# Mutations in a minibinder designed against a Marinimicrobia RNA polymerase sigma factor

Target, RNA polymerase sigma factor from a Marinimicrobia bacterium: MIYHLFFRMLKDHDEAKDLTQDTFFKAYKKYNSFRHESSVSTWLYRIAVNTGINYLKRKKYIAERTKGEAAMVNAGTDPGVSVEFDYSALTNAISKLSPRQQSVVILRVYQNLPFRQIANIVGGTENAAKVNFSHAIKNLRSILKGVKK

Starting binder, 94 residues: SDDDDEEELREAIREFKRVLEEIKELARRAGPEDEEFGEAALADPEAALRFVKRRFKRGGDPRELREEVEDHIAFLEIIEELAERAEERRRRRR

Backbone model:
């Protein structure tokens, strides 16, 4: 379950295994504070989503830092555009969403969760989660078309 | 709910499959590398449909399930945009 969430987000086996281990390690450390106000799976999803979002932020930060150096090194080279470009475009678009919008998209699309459960994971109302999903989709479309207002 | 709600769910599932096939065709026309990307970019759409069908068989609300399918379609349309860009780029290449 958690592994497949991360693999669908990242398309990388080793990254998905690492984040899965991190999620369970964090869950183990926090189990004594778990107050049973939600299901174990809802609680575990909170940890997993936060772990995945933080990883995407770090991955984006590293990519932005290396672009300056890559531009100097890769000048005149033909990058693996078809795979790297398309994957980076989707990952980059998702990373530009607010953390809440990222969480809502990930949980809705990759985990098929109802909005009432998503609201329990991210906080807020069921209707707020629906609105956040709608805004996230609009934002992704805008980012991918290259049209900004 | 009634037969209208169930029919709307079936229509949403048909639309989901139609958009998915369009993405696969766009990726195929763009070339072998972009076809492989198209498949990798998809969020396991068959699993999403299996989950919807299972929940329906267990008495799930067809209106709620329809909304879920429609939300997946909205995400697939984003992937379709990426596939369209890949095909357009290939057509411009000589």
């Amino acid at each position: 379950m958690i592994y497949h969430l991360f693999f669908r987000m990242l398309k990388d086996h080793d990254e998905a295994k690492d984040l899965t281990q991190d999620t369970f390690f964090k869950a183990y450390k926090k189990y004594n504070s778990f107050r049973h106000e939600s299901s174990v799976s809802t609680w575990l999803y909170r940890i997993a989503v936060n772990t995945g979002i933080n990883y995407l932020k770090r991955k984006k930060y590293i990519a932005e830092r290396t672009k300056g150096e890559a531009a100097m090194v890769n000048a005149g080279t033909d990058p693996g555009v078809s795979v790297e470009f398309d994957y980076s475009a989707l990952t980059n678009a998702i990373s530009k969403l607010s953390p809440r919008q990222q969480s809502v998209v990930i949980l809705r699309v990759y985990q098929n969760l109802p909005f009432r459960q998503i609201a329990n994971i991210v906080g807020g109302t069921e209707n707020a989660a629906k609105v956040n999903f709608s805004h996230a989709i609009k934002n992704l479309r805008s980012i991918l078309k290259g049209v900004k207002k | 709910s009634d037969d209208d709600d169930e029919e709307e769910l079936r229509e949403a599932i048909r639309e989901f499959k139609r958009v998915l096939e369009e993405i696969k065709e766009l990726a195929r026309r763009a070339g072998p590398e972009d076809e492989e990307f198209g498949e990798a970019a998809l969020a396991d759409p068959e699993a999403a449909l299996r989950f919807v069908k299972r929940r329906f068989k267990r008495g799930g609300d067809p209106r709620e399930l329809r909304e879920e399918v429609e939300d997946h379609i909205a995400f697939l349309e984003i992937i379709e945009e990426l596939a369209e860009r890949a095909e357009e780029r290939r057509r411009r290449r000589r």

All structures and binding changes described here were computational predictions rather than laboratory measurements.

## 1. A27→L + H72→Q

Binder A27, in helix 1, had no stable target contact, while H72, in helix 3, lay against target V109 and hydrogen-bonded to N112. The predicted effect on binding, judged against the starting design, was an improvement, and this variant became the template.

L27 reached target F85, and Q72 hydrogen-bonded to the backbone of target R108 and V109. Either the added nonpolar contact or the new hydrogen bonds could have been responsible.

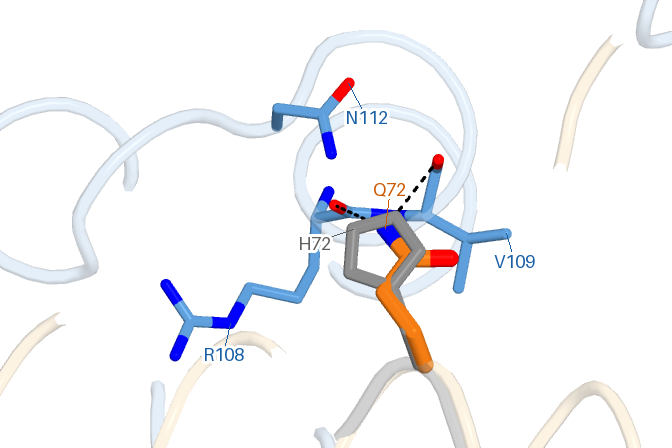
H72→Q with target R108, V109 and N112; in close-ups the old side chain is gray, the new one orange and target residues blue. These views use one predicted model apiece and draw its polar contacts as dashes; only those that persist from model to model count as bonds in the text.

## 2. A41→L

Binder A41, in helix 2, only grazed target K11 and F85. With leucine there, the modelled hold on the target was tighter, and the mutation was kept.

L41 packed against target F85 and L90, and binder I79 and L82 also gained contact with L90. The larger side chain probably filled out a hydrophobic cluster, outweighing the loss of a salt bridge between binder D44 and target K11.

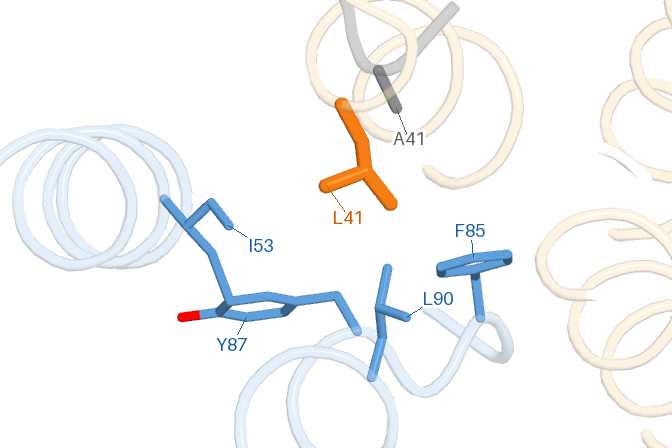
A41→L with target I53, F85, Y87 and L90, the old binder overlaid on the new pose.

## 3. D44→P + P45→L + R90→S

In binder helix 2, D44 brushed target R8 and P45 had no lasting contact; R90, in helix 3, lay marginally against target S82 and E84. These mutations likely made a tighter binder than the template, and all were carried forward.

P44 and L45 both met target Y110, whereas S90 only skimmed E84. The pose shifted, bringing binder E36 to target L56 and K59. Nonpolar cover for the Y110 ring was a plausible benefit, although no mutation was tested alone.

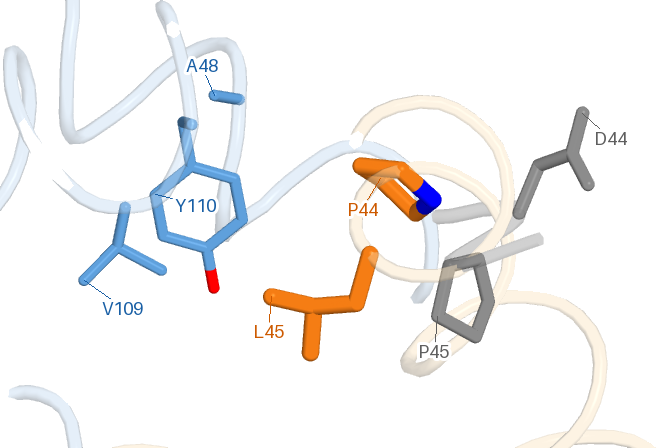
D44→P + P45→L with target A48, V109 and Y110, the old binder overlaid on the new pose.

## 4. R54→K + E64→R

Binder R54, in helix 2, formed a salt bridge with target D14, and E64, in helix 3, grazed target P114 and R116. The pair was computed to be affinity-neutral, and the template was retained.

Neither new residue held a stable contact, and binder E36 lost target L56 and K59. These interactions apparently contributed little, as is common for exposed charge pairs.

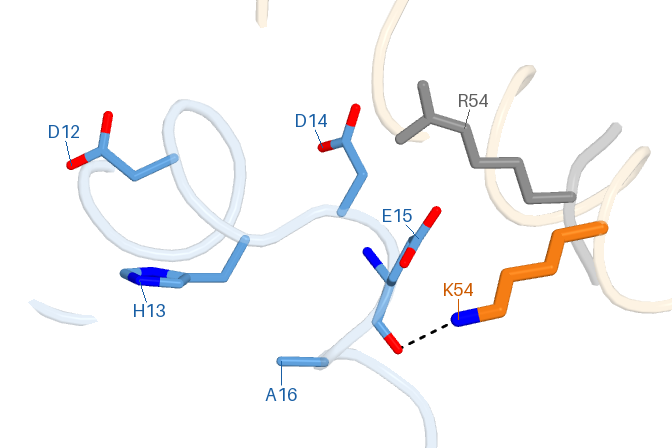
R54→K with target D12, H13, D14, E15 and A16.

## 5. F37→W

Binder F37, in helix 2, nestled among target I53, L56, V83, F85 and Y87. Relative to the template, tryptophan neither raised nor lowered the predicted affinity, and it was not adopted.

W37 kept target I53 and Y87, adding V49 and a backbone hydrogen bond to Y87, but gave up L56, V83 and F85. The larger ring seemed to trade one set of contacts for a comparable one.

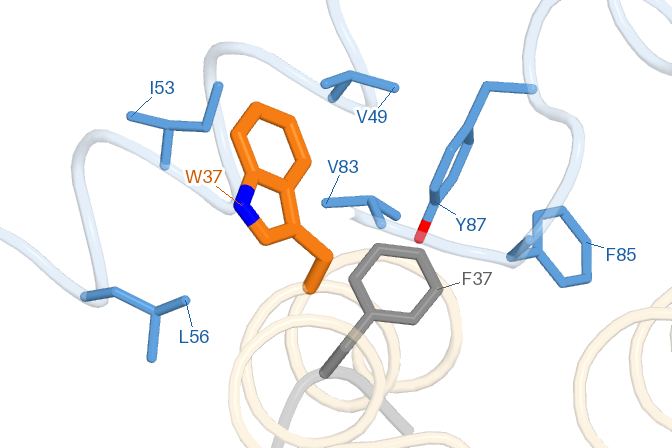
F37→W with target V49, I53, L56, V83, F85 and Y87.

## 6. R50→K + R58→E

In binder helix 2, R50 brushed target H13 and D14, and R58 formed a salt bridge with target D18. Predicted binding was essentially unchanged in this variant, so the template stood.

Neither K50 nor E58 engaged the target consistently. Tolerance of a charge reversal again suggested that this acidic patch on the target provided little of the grip.

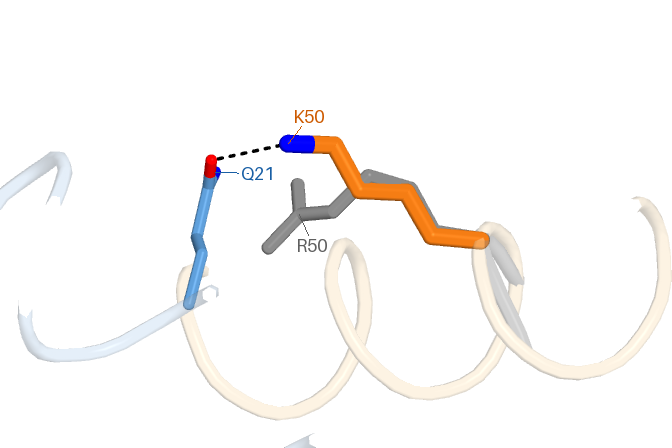
R50→K with target Q21, the old binder overlaid on the new pose.

## 7. E64→V + R89→Y

In binder helix 3, E64 made only glancing contact with target P114 and R116. R89 formed a salt bridge with target E84 and hydrogen-bonded to the backbone of E84 and K149. The computed effect on binding, judged against the template, was a reduction, and both mutations were discarded.

V64 had no stable partner, Y89 merely rested on target E84, and the pose moved. Because position 64 had tolerated arginine in variant 4, losing the polar bonds of R89 was the likelier cause, though it was not isolated.

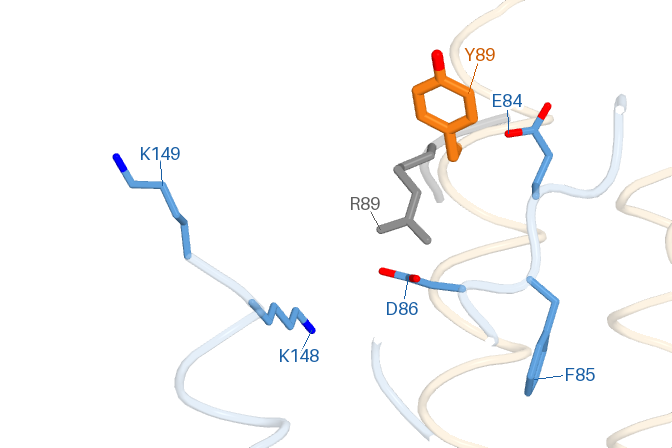
R89→Y with target E84, F85, D86, K148 and K149.

## 8. F37→M

Methionine replaced the binder phenylalanine lying among target I53, L56, V83, F85 and Y87. The modelled hold was neither tighter nor looser, and the template kept F37.

M37 preserved these contacts except for F85. Together with the tryptophan result, this suggested that the site accepted large hydrophobic side chains without requiring an aromatic ring.

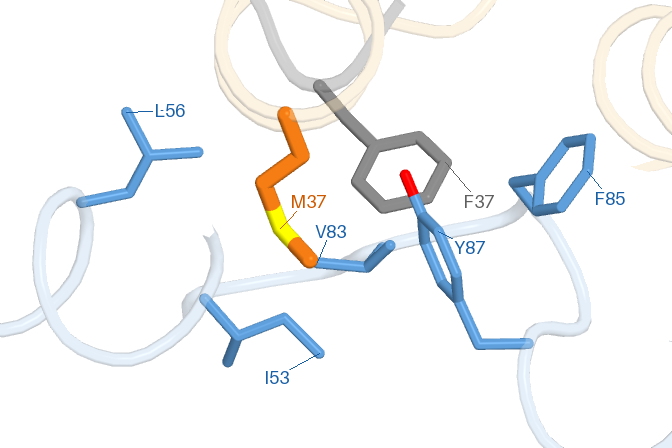
F37→M with target I53, L56, V83, F85 and Y87.

## 9. E33→P + F51→Y + R93→L

In binder helix 2, E33 touched target V81, and F51 lay against target K17 and N112. R93, near the end of helix 3, formed a salt bridge with target E84. The combination likely made a looser binder than the template and was dropped.

In a shifted pose, P33 only grazed target V83, Y51 kept N112 but not K17, and L93 scarcely reached E84. The lost salt bridge, the added hydroxyl or proline's constraint on the backbone could each have contributed.

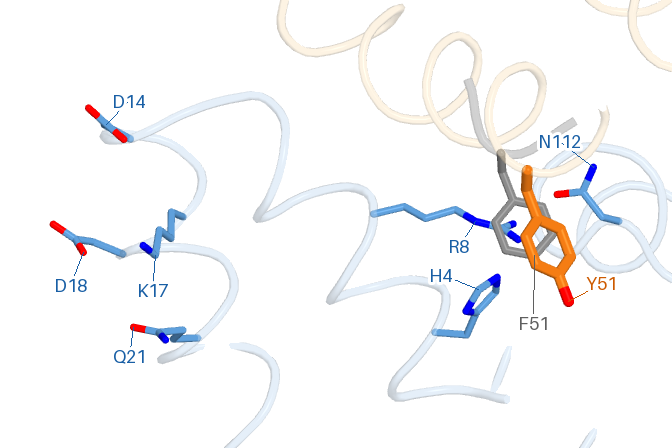
F51→Y with target H4, R8, D14, K17, D18, Q21 and N112.

## 10. E33→K + E36→T

In binder helix 2, E33 rested on target V81, while E36 contacted target L56 and paired with K59. These mutations were predicted to be affinity-neutral and were not carried forward.

The pose shifted, with K33 still on target V81 and T36 making no stable contact. Lysine's aliphatic stem could presumably stand in for that of glutamate, and the K59 salt bridge appeared dispensable.

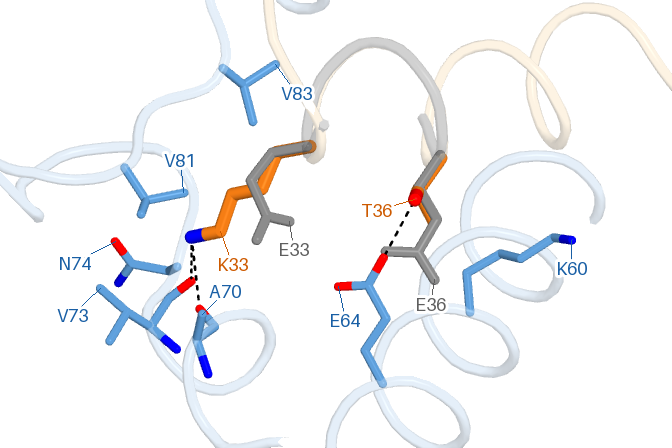
E33→K + E36→T with target K60, E64, A70, V73, N74, V81 and V83, the old binder overlaid on the new pose.

## 11. D34→Y

Binder D34, in helix 2, sat against target loop residues V83 and E84 and hydrogen-bonded to the backbone of E84 and F85. Relative to the template, tyrosine lowered the predicted affinity and was rejected.

Y34 only brushed target S82, the pose changed, and binder L41 lost target F85. A short carboxylate is well suited to accepting hydrogen bonds from backbone amides, so D34 had probably anchored the loop in a way the bulky ring could not.

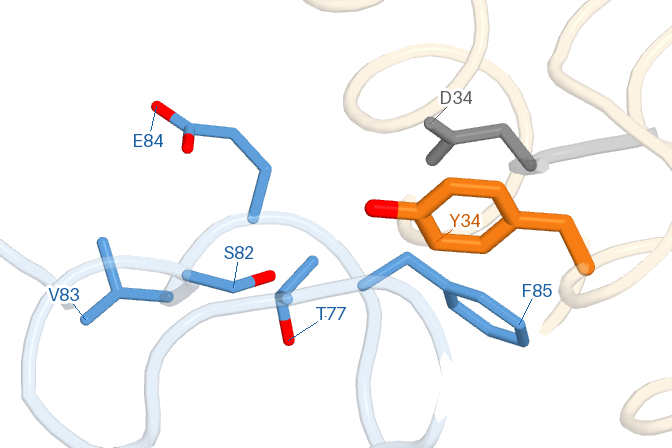
D34→Y with target T77, S82, V83, E84 and F85.

## 12. A83→N

Binder A83, in helix 3, packed against target F85. Predicted binding was severely impaired in the asparagine variant, and the template was retained.

N83 made no stable contact, and in the altered pose binder L27, E33 and D34 lost packing against the target's V81–F85 loop. A larger, polar side chain probably did not fit the close, nonpolar space around F85.

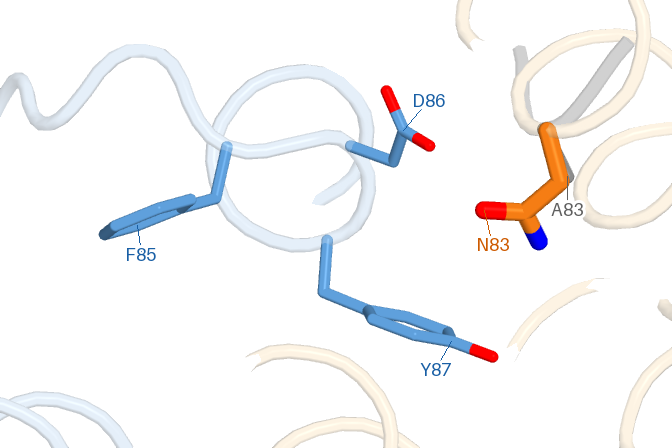
A83→N with target F85, D86 and Y87.

## 13. V19→E + F37→E + P44→D

Binder V19, in helix 1, had no stable target contact. In helix 2, F37 occupied the site lined by target I53, L56, V83, F85 and Y87, and P44 lay on target Y110. The modelled effect on binding was a large reduction, and the variant was set aside.

E19 remained off the interface. E37 formed a salt bridge with target K11 but lost I53 and L56, while D44 bonded to target H4 and R8. Placing a charge in the hydrophobic site at position 37 plausibly cost more than these bonds returned, although the other mutations may have contributed.

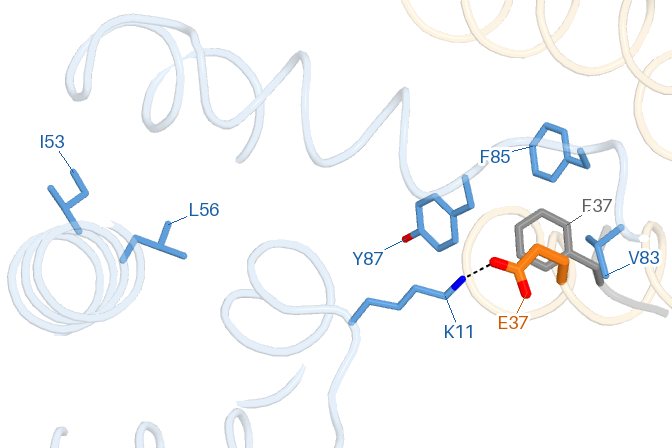
F37→E with target K11, I53, L56, V83, F85 and Y87.

## 14. F51→Y + E68→D + A86→M

Binder F51, in helix 2, contacted target K17 and N112. In helix 3, E68 lay along target R108 and hydrogen-bonded to N112, and A86 sat against target E84 and F85. The computed hold on the target was much looser, so none of the mutations was kept.

Y51 lost target K17, D68 paired with R108 but lost N112, and M86 had no stable contact. The pose shifted and the same loop packing was lost as with A83→N, suggesting that methionine crowded target F85. Tyrosine 51, also present in the weakened variant 9, could not be excluded as a cause.

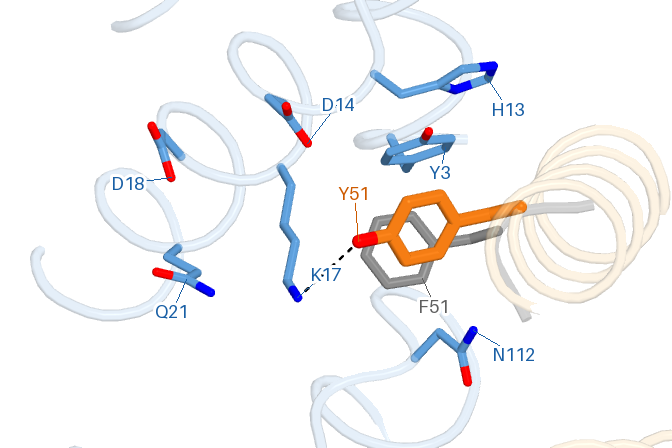
F51→Y with target Y3, H13, D14, K17, D18, Q21 and N112.

## 15. E36→R + R85→K

Binder E36, in helix 2, touched target L56 and paired with K59. R85, in helix 3, hydrogen-bonded to the backbone of target L144 and V147, close to the similarly charged K149. The pair likely left the binder neither tighter nor looser, and the template was unchanged.

R36 lay near the positive charge of target K60, and K85 kept only the L144 hydrogen bond. Both positions seemed tolerant, perhaps because long side chains can adjust at an interface edge.

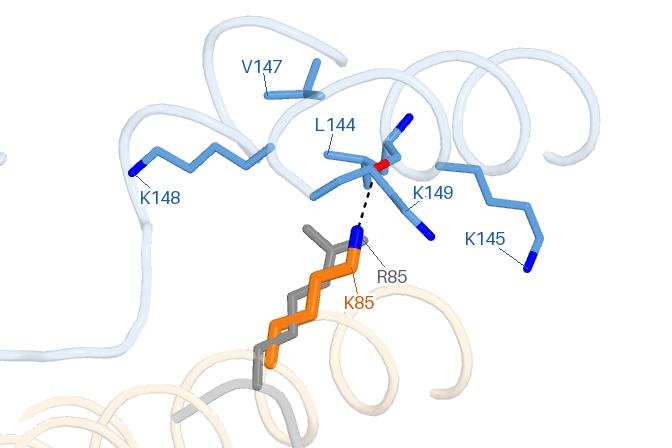
R85→K with target L144, K145, V147, K148 and K149.

## 16. F75→R

Binder F75, in helix 3, was surrounded by target V105, V109, Y110, I137 and L140. Arginine was predicted to be strongly affinity-reducing and was not adopted.

The complex could not be modelled with confidence, so no new contacts were assigned. Burying a charged guanidinium group in this largely nonpolar pocket was presumably too costly.

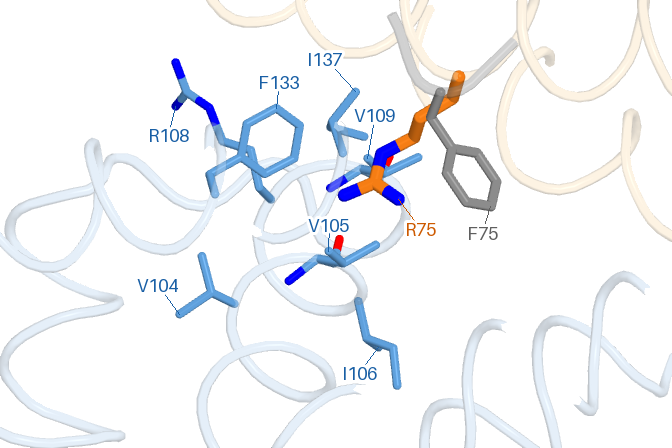
F75→R with target V104, V105, I106, R108, V109, F133 and I137, the variant overlaid on the earlier design's pose.

## Final design and target preferences

The best design was variant 3, carrying A27→L + A41→L + D44→P + P45→L + H72→Q + R90→S. Its interface was modelled confidently, and its predicted binding was far better than that of the starting binder.

Final binder: SDDDDEEELREAIREFKRVLEEIKELLRRAGPEDEEFGEALLAPLEAALRFVKRRFKRGGDPRELREEVEDQIAFLEIIEELAERAEERSRRRR

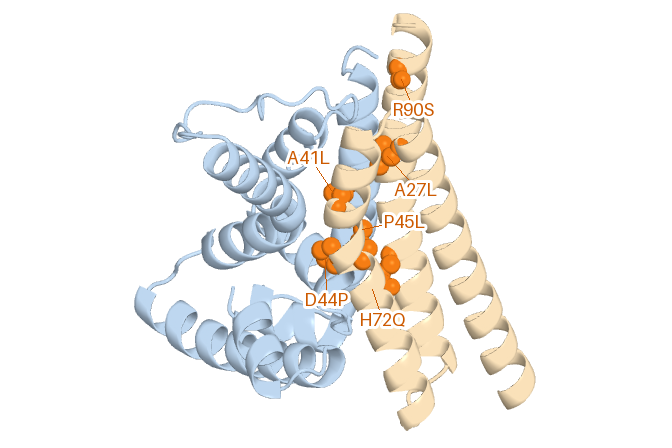
The whole final complex, with the target pale blue, the binder pale orange and side chains that differ from the start as orange spheres.

The predictions favored hydrophobic contact in two regions. In one, binder F75 filled the pocket between target V109 and I137, with I78 alongside and P44 and L45 covering target Y110. In the other, binder L27, L41, I79 and L82 gathered around target F85, with small alanines preferred at binder positions 83 and 86. Nearby, binder position 37 accepted phenylalanine, methionine or tryptophan.

The favored polar contacts mainly involved the target backbone: binder D34 and R89 at the E84–F85 loop, and Q72 at V109. Of these, only D34 was tested alone. Salt bridges from binder positions 36, 54 and 58 appeared optional.

The predictions argued against charge at binder positions 75 and probably 37, bulk or polarity at 83 and perhaps 86, and removal of the side chains that held the target's E84–F85 loop.